Engineer: The surface to cover is a strand edge and the neighbouring helix of a LytTR family two-component transcriptional regulator. The binder is a nanobody, numbered sequentially rather than by an antibody scheme.

The target is: MIQVVIIEDEFNAQNTLSKLLEYTQKDIEIIAKIDSVDKAIQFLKTHTPDLVFMDIELIGGNAFSILDALKNISFKIIFTTAYDDFAIQAIRVDAVDYLLKPIDSDELTACVDRFRVAYKQDKKLKNLEKKVEAFEAKEEQKNLLIKTTQEQHILPLNDIIRCQSDGSYTIFYTADKKIMSARNLKYYENILSDQIFVRVHQSHLVNINYIESIILSNILLKDGEKIPLASRKKSYLKQFLANL

The starting binder is: QVQLVESGGGLVQAGGSLRLSCAASGNIYRIISMGWYRQTPGSQRELVATIAYSKLSSAGNTNYVDSVKGRFTISGDNAKNTVYLQMSSLKPEDTAVYYCNLLIVDPGLPYVYDYWGQGTQVTVSS

The two are predicted to dock like this:
Amino acid sequence: MIQVVIIEDEFNAQNTLSKLLEYTQKDIEIIAKIDSVDKAIQFLKTHTPDLVFMDIELIGGNAFSILDALKNISFKIIFTTAYDDFAIQAIRVDAVDYLLKPIDSDELTACVDRFRVAYKQDKKLKNLEKKVEAFEAKEEQKNLLIKTTQEQHILPLNDIIRCQSDGSYTIFYTADKKIMSARNLKYYENILSDQIFVRVHQSHLVNINYIESIILSNILLKDGEKIPLASRKKSYLKQFLANL
Amino acid sequence: QVQLVESGGGLVQAGGSLRLSCAASGNIYRIISMGWYRQTPGSQRELVATIAYSKLSSAGNTNYVDSVKGRFTISGDNAKNTVYLQMSSLKPEDTAVYYCNLLIVDPGLPYVYDYWGQGTQVTVSS
């Protein structure tokens, strides 16, 4: 089911869109109807819908105030407006489309169908990327060169349990030793993030093969260690693990 | 059906500290966030701080008005449906009535609503 949010401060417009969606779309669930900028920001900071219908003109601000308050946006947007001069701004925020009020049911269906195509392709691509990464890890033993201040270490990626930030240095944890690198965690994130490693916290990069479970705000590793999990990373990590 | 009970206000000297508390009770379903707003006579109610309900115990996903950043900390306890506002380095301009806010999603509709406490007075003397 596609999870949908409606952000519209006029009740009749909100209700009309809700009814049109329920009548014309059978694979959607409206999870929230929101009538203000402040409420929308608070809801969207804690919930990850698939699609948001967003009125450009809202009491207490406009739609772009909501987007400015949200650092990273994972949902798609269809703007609604009484005025067609906002179409240019919709392109800048990776919106699927815009709809002029009063909303026509055929135009609504066309917009949602364009979203469905993009949504399905994004999901397939992410699944394929994870399967290829897992397949390549099984087929090839990849190694990482780690430079310390005095020597170089060559470690198989599968032997690295996690990486932890220590100021401008990175600590590599294996089953039997720790190795401190003269490079920061962001350097290694850039090298390793398209492999079997996920940045789960500002200070932690974790090998997914050593994850035992995800417990609310922590990751439990197979060796019993608990690693903090940033709330913004939880969805991504769960999707990453589910596609293996 | 939802009730918010605030406590912890009062009179304090400039530079002092107070801790506000707000407990939510009743038929509380899908909570989005809890927070604090404040109002002085003749002004609109202004946001002070909000925290996502899923993060009350971890202090993640918070929002503060610029004038209180670094001085106020919002936190809470999910088991008690309680939010706290630790106020430090208080200034006379922080004098206001402080209101607890609870934001929820009504089951089945699903409209987003807020509830408000009765308010607690904070007075900071110079």
């Amino acid at each position: 089911m596609i999870q949908v949010v409606i952000i519209e401060d006029e009740f009749n417009a909100q209700n009309t869109l809700s009814k049109l969606l329920e009548y014309t779309q059978k694979d959607i669930e409206i999870i929230a109807k929101i009538d203000s900028v402040d409420k929308a920001i608070q809801f969207l900071k804690t919930h990850t819908p698939d699609l948001v219908f967003m009125d450009i003109e809202l009491i207490g601000g406009n739609a772009f105030s909501i987007l400015d308050a949200l650092k990273n946006i994972s949902f798609k947007i269809i703007f609604t407006t009484a005025y067609d001069d906002f179409a240019i701004q919709a392109i800048r925020v990776d919106a699927v489309d815009y709809l002029l009020k009063p909303i026509d049911s055929d135009e609504l269906t066309a917009c949602v169908d364009r979203f469905r195509v993009a949504y399905k392709q994004d999901k397939k691509l992410k699944n394929l990327e994870k399967k290829v990464e897992a397949f390549e890890a099984k087929e090839e033993q990849k190694n990482l060169l780690i430079k310390t201040t005095q020597e170089q270490h060559i470690l198989p990626l599968n032997d690295i349990i996690r990486c932890q930030s220590d100021g401008s240095y990175t600590i590599f944890y294996t089953a039997d030793k720790k190795i401190m690198s003269a490079r920061n965690l962001k350097y290694y994130e850039n090298i390793l993030s398209d492999q079997i490693f996920v940045r789960v916290h500002q200070s932690h990069l974790v090998n997914i093969n050593y994850i035992e479970s995800i417990i609310l705000s922590n990751i439990l590793l197979k060796d019993g260690e608990k690693i903090p999990l940033a709330s913004r990373k939880k969805s991504y990590l769960k999707q990453f693990l589910a596609n293996l | 059906q939802v009730q918010l009970v605030e406590s912890g206000g009062g009179l304090v000297q400039a530079g002092g500290s107070l801790r506000l508390s707000c407990a939510a009770s009743g038929n509380i379903y899908r909570i989005i966030s809890m927070g604090w707003y404040r109002q002085t006579p003749g002004s609109q109610r202004e946001l002070v701080a909000t925290i996502a309900y899923s993060k009350l115990s971890s202090a993640g996903n918070t929002n503060y008005v610029d004038s209180v950043k670094g001085r106020f900390t919002i936190s809470g306890d999910n088991a008690k449906n309680t939010v706290y506002l630790q106020m430090s380095s208080l200034k006379p301009e922080d004098t206001a009535v402080y209101y607890c806010n609870l934001l929820i999603v009504d089951p089945g509709l699903p409209y987003v609503y807020d509830y408000w406490g009765q308010g607690t007075q904070v007075t900071v003397s110079s």

Analyst: Structures and outcomes here are computed rather than measured, so every binding effect is a prediction. Each step makes replacements in the best binder so far, the reference.

Engineer: First come L to S at position 109 and Y to P at 111, in CDR3. L109's backbone hydrogen-bonds to target K33, and Y111 lies against target F11, Q14 and K33. Is this a poorer binder?

Analyst: Yes, it is predicted to be far poorer, with no reliable pose. Proline may distort the loop where it pairs with the target strand, though serine could contribute.

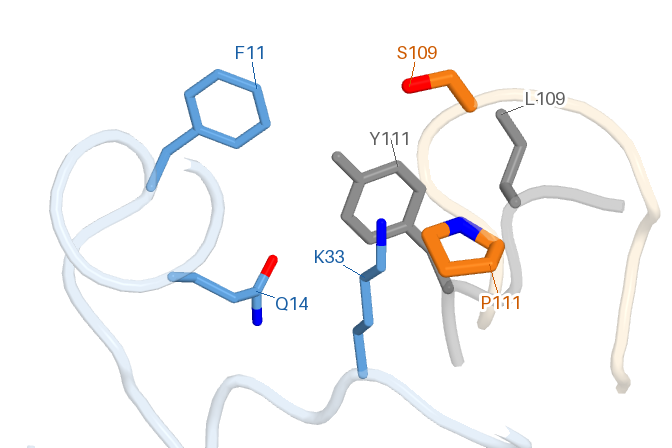
Y to P at 111 and L to S at 109 on the reference pose, old side chains gray, new orange, and target F11, Q14 and K33 blue. In every panel, a dashed line is a polar contact in that particular model; the text counts only contacts that most of the models share.

Engineer: Take V to Y at position 105 and P to Y at 110. V105 contacts target F43; P110 covers target I30 through K33, pairing backbones with K33. What is the impact?

Analyst: Predicted binding strength falls sharply, and no dependable pose emerges. Two aromatic rings may crowd the strand edge.

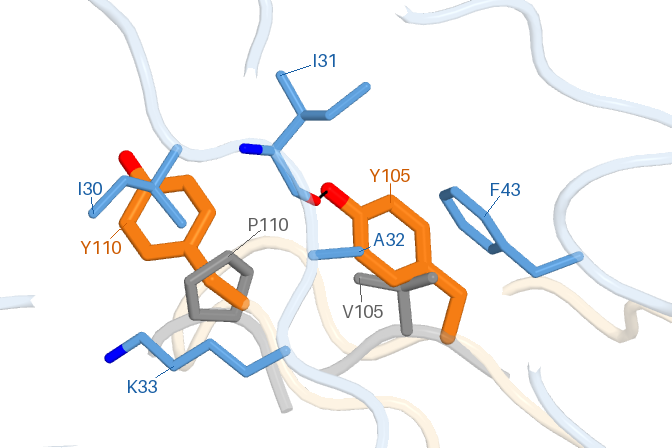
P to Y at 110 and V to Y at 105, with target I30 through K33 and F43.

Engineer: What is your verdict on I to L at position 32, in CDR1, and Y to L at 111? I32 contacts target Q42 and F43; Y111 contacts target F11, Q14 and K33.

Analyst: Favourable; modelled binding goes up, making this the reference. The pose shifts: L32 keeps F43 and adds a backbone hydrogen bond to target H47, while L111 keeps only K33. Binder L47 and N63 reach target K45, and binder T50 reaches target T46, although V112 stops packing against target K39. Better helix coverage may explain the gain, which belongs to the pair.

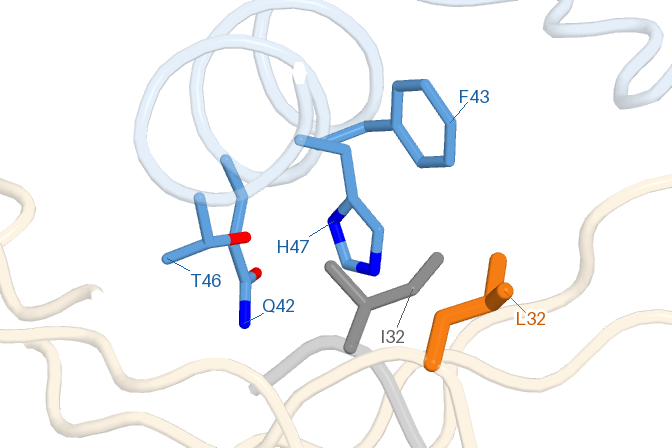
I to L at 32, with target Q42, F43, T46 and H47.

Engineer: With M to S at position 34 and A to Y at 52, would the binder lose grip? M34 grazes target Q42, and A52 grazes target T46 and H47.

Analyst: Yes, its predicted grip loosens greatly, leaving no credible pose. Tyrosine may not fit beside the helix, or serine may underfill the nanobody's core.

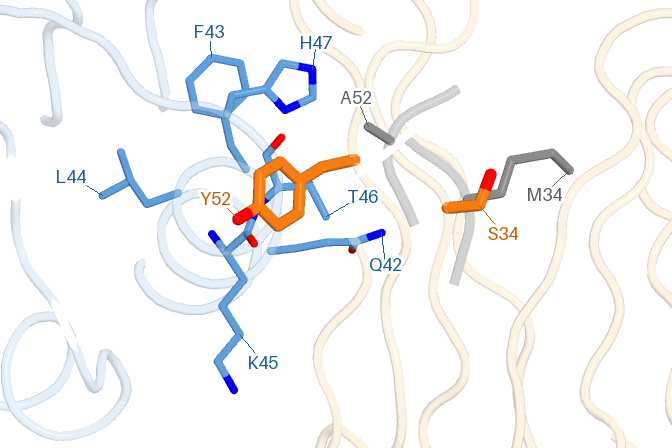
A to Y at 52 and M to S at 34 on the reference pose, with target Q42 through H47.

Engineer: Consider A to G at position 52, V to L at 105, P to L at 110 and D to S at 114. On the target, A52 skims T46 and H47, V105 now skims I31, P110 covers I30 through K33, and D114 meets K39. Is this a poorer binder?

Analyst: No, it is predicted to be better, and all four carry forward. L105 rests on target A32, L110 keeps I30, K33 and the backbone pairing, and G52 and S114 retain their predecessors' contacts. Binder Y37 gains target Q42, while V112 loses target A32. Small packing adjustments may add up, but no replacement is isolated.

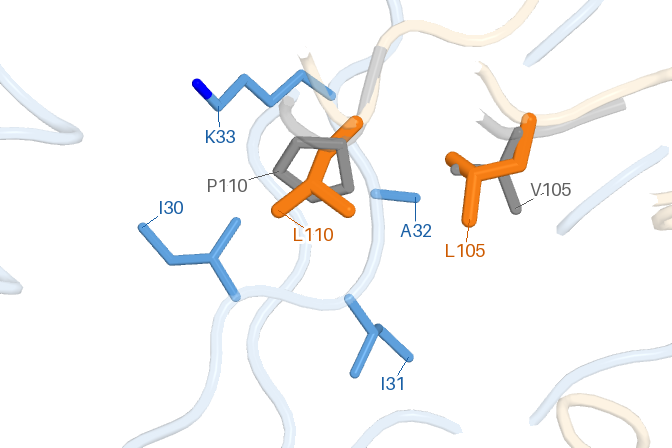
P to L at 110 and V to L at 105, with target I30 through K33.

Engineer: What is the impact of L to S at position 56 and V to Y at 112? L56 brushes target H47. V112 lies against target I34, and its backbone hydrogen-bonds to target K33 and K39.

Analyst: Computed binding strength drops steeply, with no trustworthy pose. Tyrosine is plausibly too large between strand and helix.

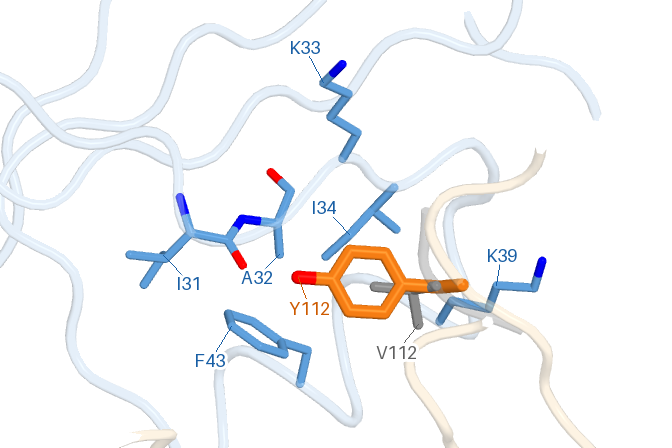
V to Y at 112 on the reference pose, with target K33, I34, K39 and F43.

Engineer: Next are G to A at position 52, L to Y at 56, L to P at 110 and L to Y at 111. On the target, G52 grazes T46 and H47, L56 grazes H47, L110 holds I30 and K33, and L111 meets K33. Your verdict?

Analyst: Unfavourable; predicted binding goes far down, without a settled pose. Three replacements restore starting residues, and the contacts do not explain the loss.

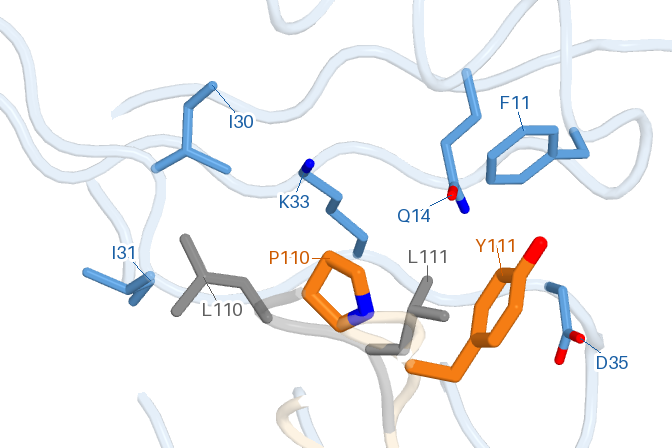
L to P at 110 and L to Y at 111, with target F11, Q14, I30 and K33.

Engineer: Would T to S at position 50 and I to N at 51 cost grip? T50 sits against target T46, which I51 only brushes.

Analyst: Yes, the modelled grip loosens greatly. Both new residues merely graze T46, and binder L47 loses target K45, despite new hydrogen bonds to the helix from binder S33 and N63. Threonine's methyl group may matter, or asparagine may unsettle CDR2.

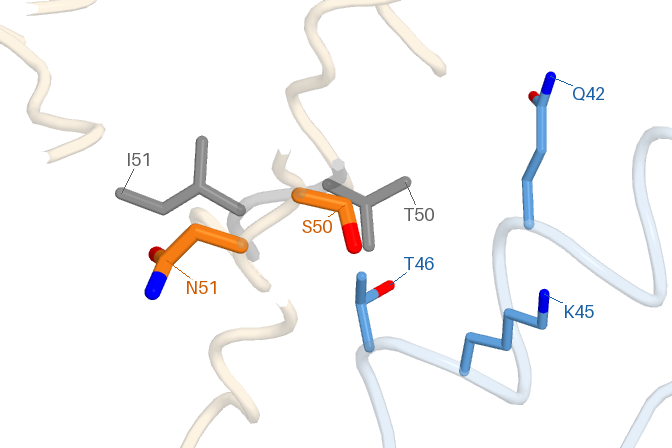
T to S at 50 and I to N at 51, with target Q42, K45 and T46.

Engineer: Do G to N at position 35 and S to D at 57 make a poorer binder? G35 skims target Q42; S57 hydrogen-bonds to target T46's backbone.

Analyst: Yes, far poorer in the prediction, with no clear pose. Position 35 may lack room, and aspartate may be unable to replace serine's hydrogen bond.

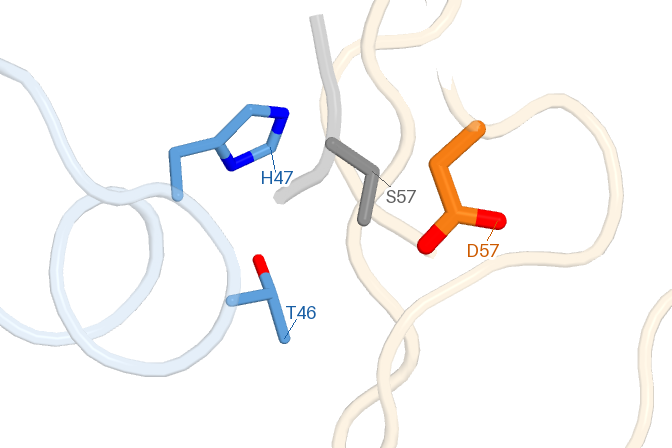
S to D at 57 on the reference pose, with target T46 and H47.

Engineer: Take G to L at position 35, S to I at 57, L to V at 109 and Y to G at 113. On the target, G35 grazes Q42, S57 bonds to T46, L109's backbone bonds to K33, and Y113 grazes K39. What is the impact?

Analyst: Expected binding strength decreases greatly, and the pose is uncertain. Crowding at 35 is again possible, but four replacements obscure the cause.

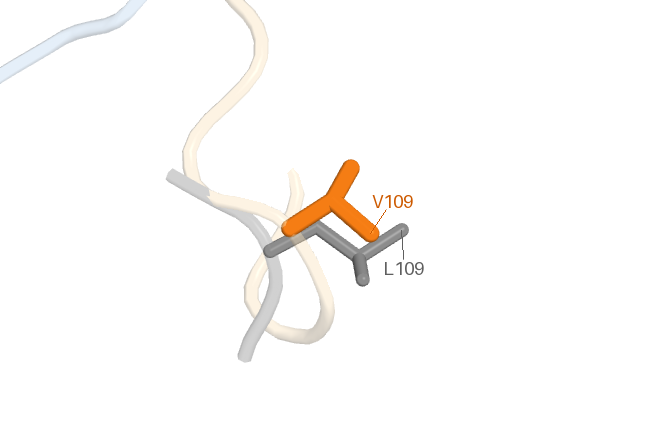
L to V at 109, with no target residue near enough to draw.

Engineer: How do you judge G to L at position 35, L to P at 56, L to F at 109 and S to T at 114? The old residues respectively skim target Q42, skim H47, bond to K33 and rest on K39.

Analyst: Unfavourable; computed binding goes far down, with no reliable pose. Every variant adding a side chain at 35 fares badly, suggesting tight space, though that position never changes alone.

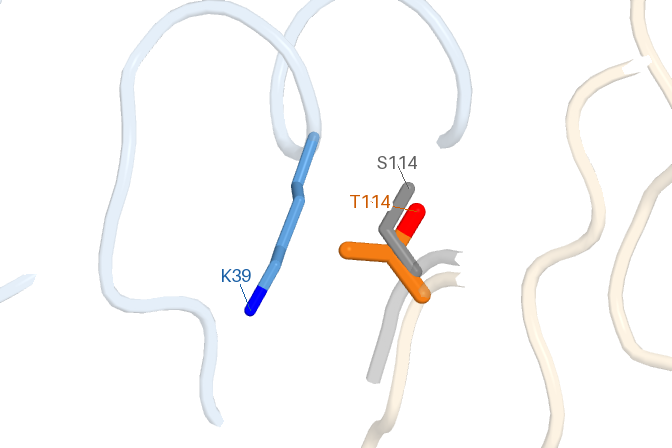
S to T at 114 on the reference pose, with target K39.

Engineer: Would M to Y at position 34 and S to N at 58 loosen the grip? M34 brushes target Q42; S58 hydrogen-bonds to target T48's backbone.

Analyst: No, the predicted grip tightens, and this becomes the reference. Y34 still only brushes Q42 and N58 has no lasting contact, but binder Y53 gains a backbone hydrogen bond to target H47. The benefit may be indirect, through loop positioning.

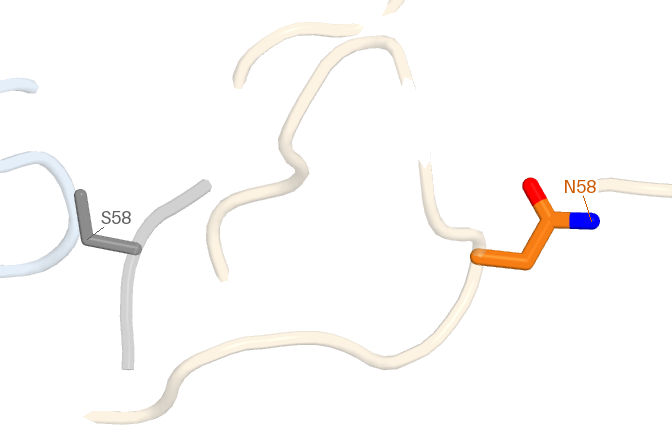
S to N at 58, the old binder laid onto the new pose, with no target residue near enough to draw.

Engineer: Consider T to P at position 50, Y to R at 53, L to Y at 110 and S to T at 114. On the target, T50 meets T46, Y53 bonds to H47, L110 holds I30 and K33, and S114 meets K39. Is this a poorer binder?

Analyst: Yes, it is modelled as far poorer. P50 contacts target K45 and T46, Y110 moves to target I31 while keeping its backbone pairing, and T114 keeps K39. However, R53 and L32 lack the H47 bonds, and binder Y37 and L47 lose packing against target Q42. Those losses probably outweigh new helix contacts from binder S33 and N63.

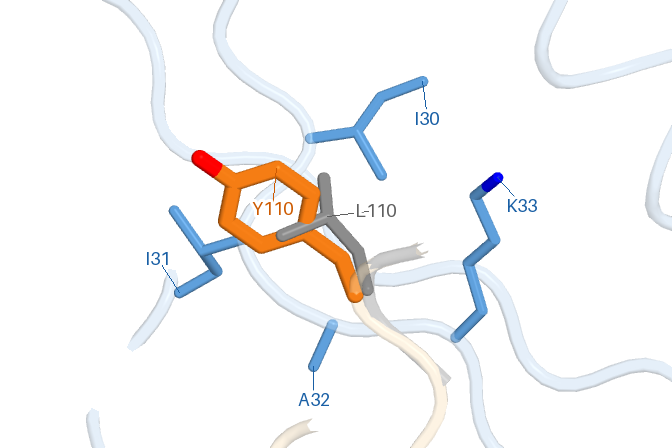
L to Y at 110, with target I30 through K33.

Engineer: What is the impact of G to Q at position 52, L to I at both 105 and 110, and L to G at 111? G52 skims target T46 and H47; the leucines together cover target I30, A32 and K33.

Analyst: Predicted binding strength falls heavily, with no convincing pose. Glutamine may crowd the helix, or glycine may slacken CDR3.

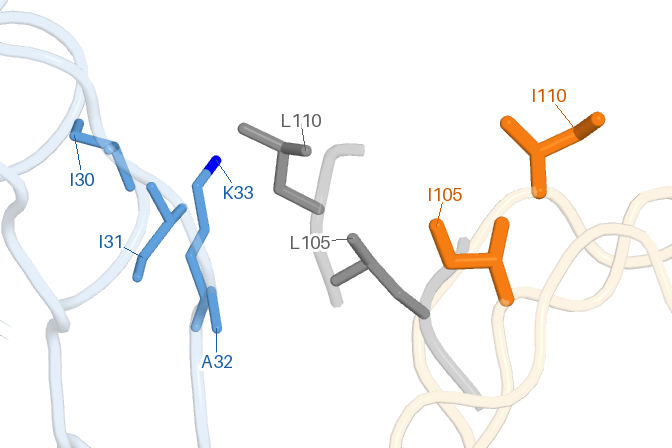
L to I at 105 and 110 on the reference pose, with target I30 through K33.

Engineer: Your verdict on L to H at position 32 and V to E at 112? L32 engages target F43 and H47; V112 engages target K33, I34 and K39.

Analyst: Unfavourable; modelled binding goes far down, and no pose is dependable. Polar groups probably suit hydrophobic F43 and I34 poorly, despite the nearby lysines.

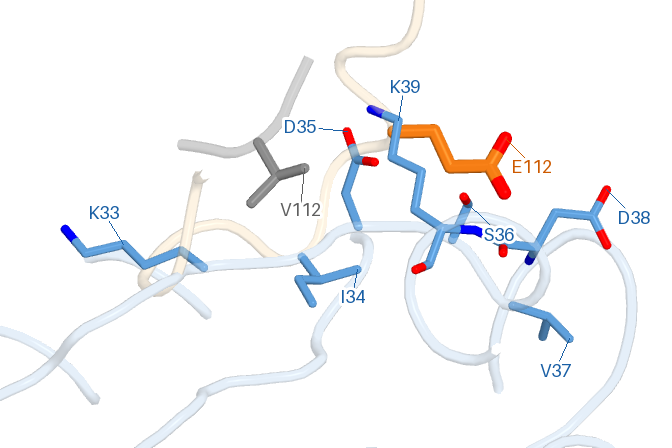
V to E at 112 on the reference pose, with target K33 through K39.

Engineer: Would L to V at position 105 and L to P at 110 cost grip? L105 contacts target A32, and L110 target I30 and K33.

Analyst: No, the predicted grip stays about the same, and the reference stands. V105 grazes target I31, P110 covers I30 through K33 with backbone pairing intact, and binder V112 regains A32. This hints that the earlier four-replacement gain owes more to G52 or S114.

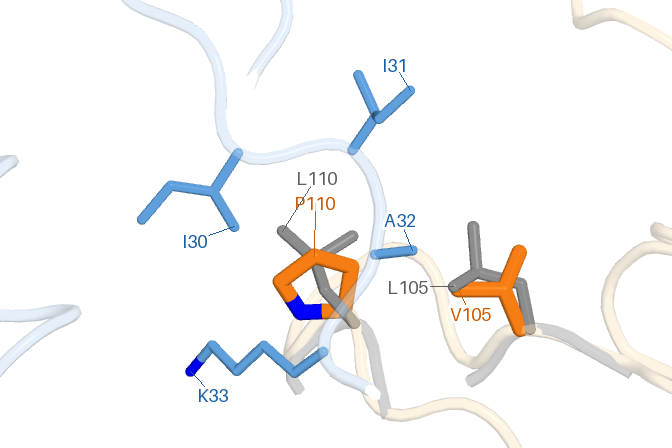
L to P at 110 and L to V at 105, with target I30 through K33.

Engineer: Do K to R at position 55 and L to W at 56 make a poorer binder? K55 forms a salt bridge with target E29; L56 now has no stable contact.

Analyst: No, it is predicted to be roughly equivalent, so the reference stays. Neither new residue holds a target contact, suggesting the salt bridge contributes little.

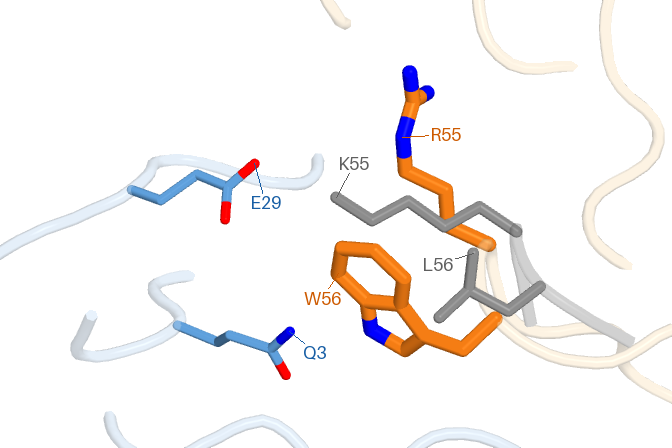
K to R at 55 and L to W at 56, with target Q3 and E29.

Engineer: Which design is best overall?

Analyst: The one carrying L32, Y34, G52, N58, L105, L110, L111 and S114. Its interface is confidently modelled, and its predicted binding is far better than the start's.

Its sequence is: QVQLVESGGGLVQAGGSLRLSCAASGNIYRILSYGWYRQTPGSQRELVATIGYSKLSNAGNTNYVDSVKGRFTISGDNAKNTVYLQMSSLKPEDTAVYYCNLLILDPGLLLVYSYWGQGTQVTVSS

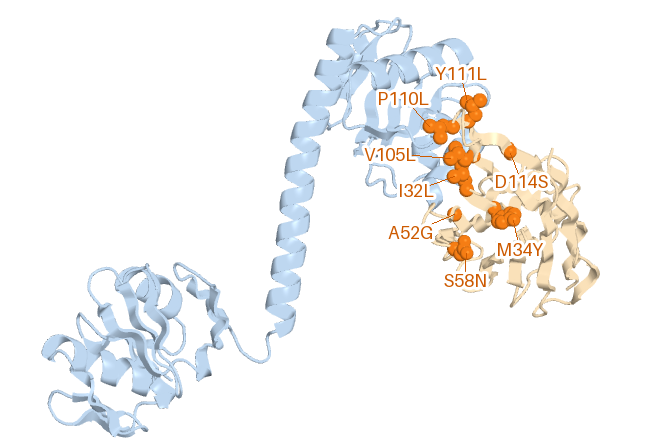
The final complex, target pale blue and binder pale orange, with side chains differing from the start as orange spheres.

Engineer: What does this target want from a binder?

Analyst: The predictions favour a CDR3 that pairs backbones with target K33 through positions 110 and 112, with leucine or proline at 110 and compact, hydrophobic valine at 112. Along the helix, they favour leucines at binder 32 and 103 against target F43, threonine at 50 against target T46, and framework L47 against target K45. Polar groups on binder S33, Y37 and N101 hydrogen-bond to target Q42, while the backbones of L32 and Y53 hold target H47.

They favour keeping binder 35 and 52 small, and avoiding tyrosine at 110, bulk or charge at 112, and proline or glycine at 111. Each preference is an inference, since every replacement comes with others.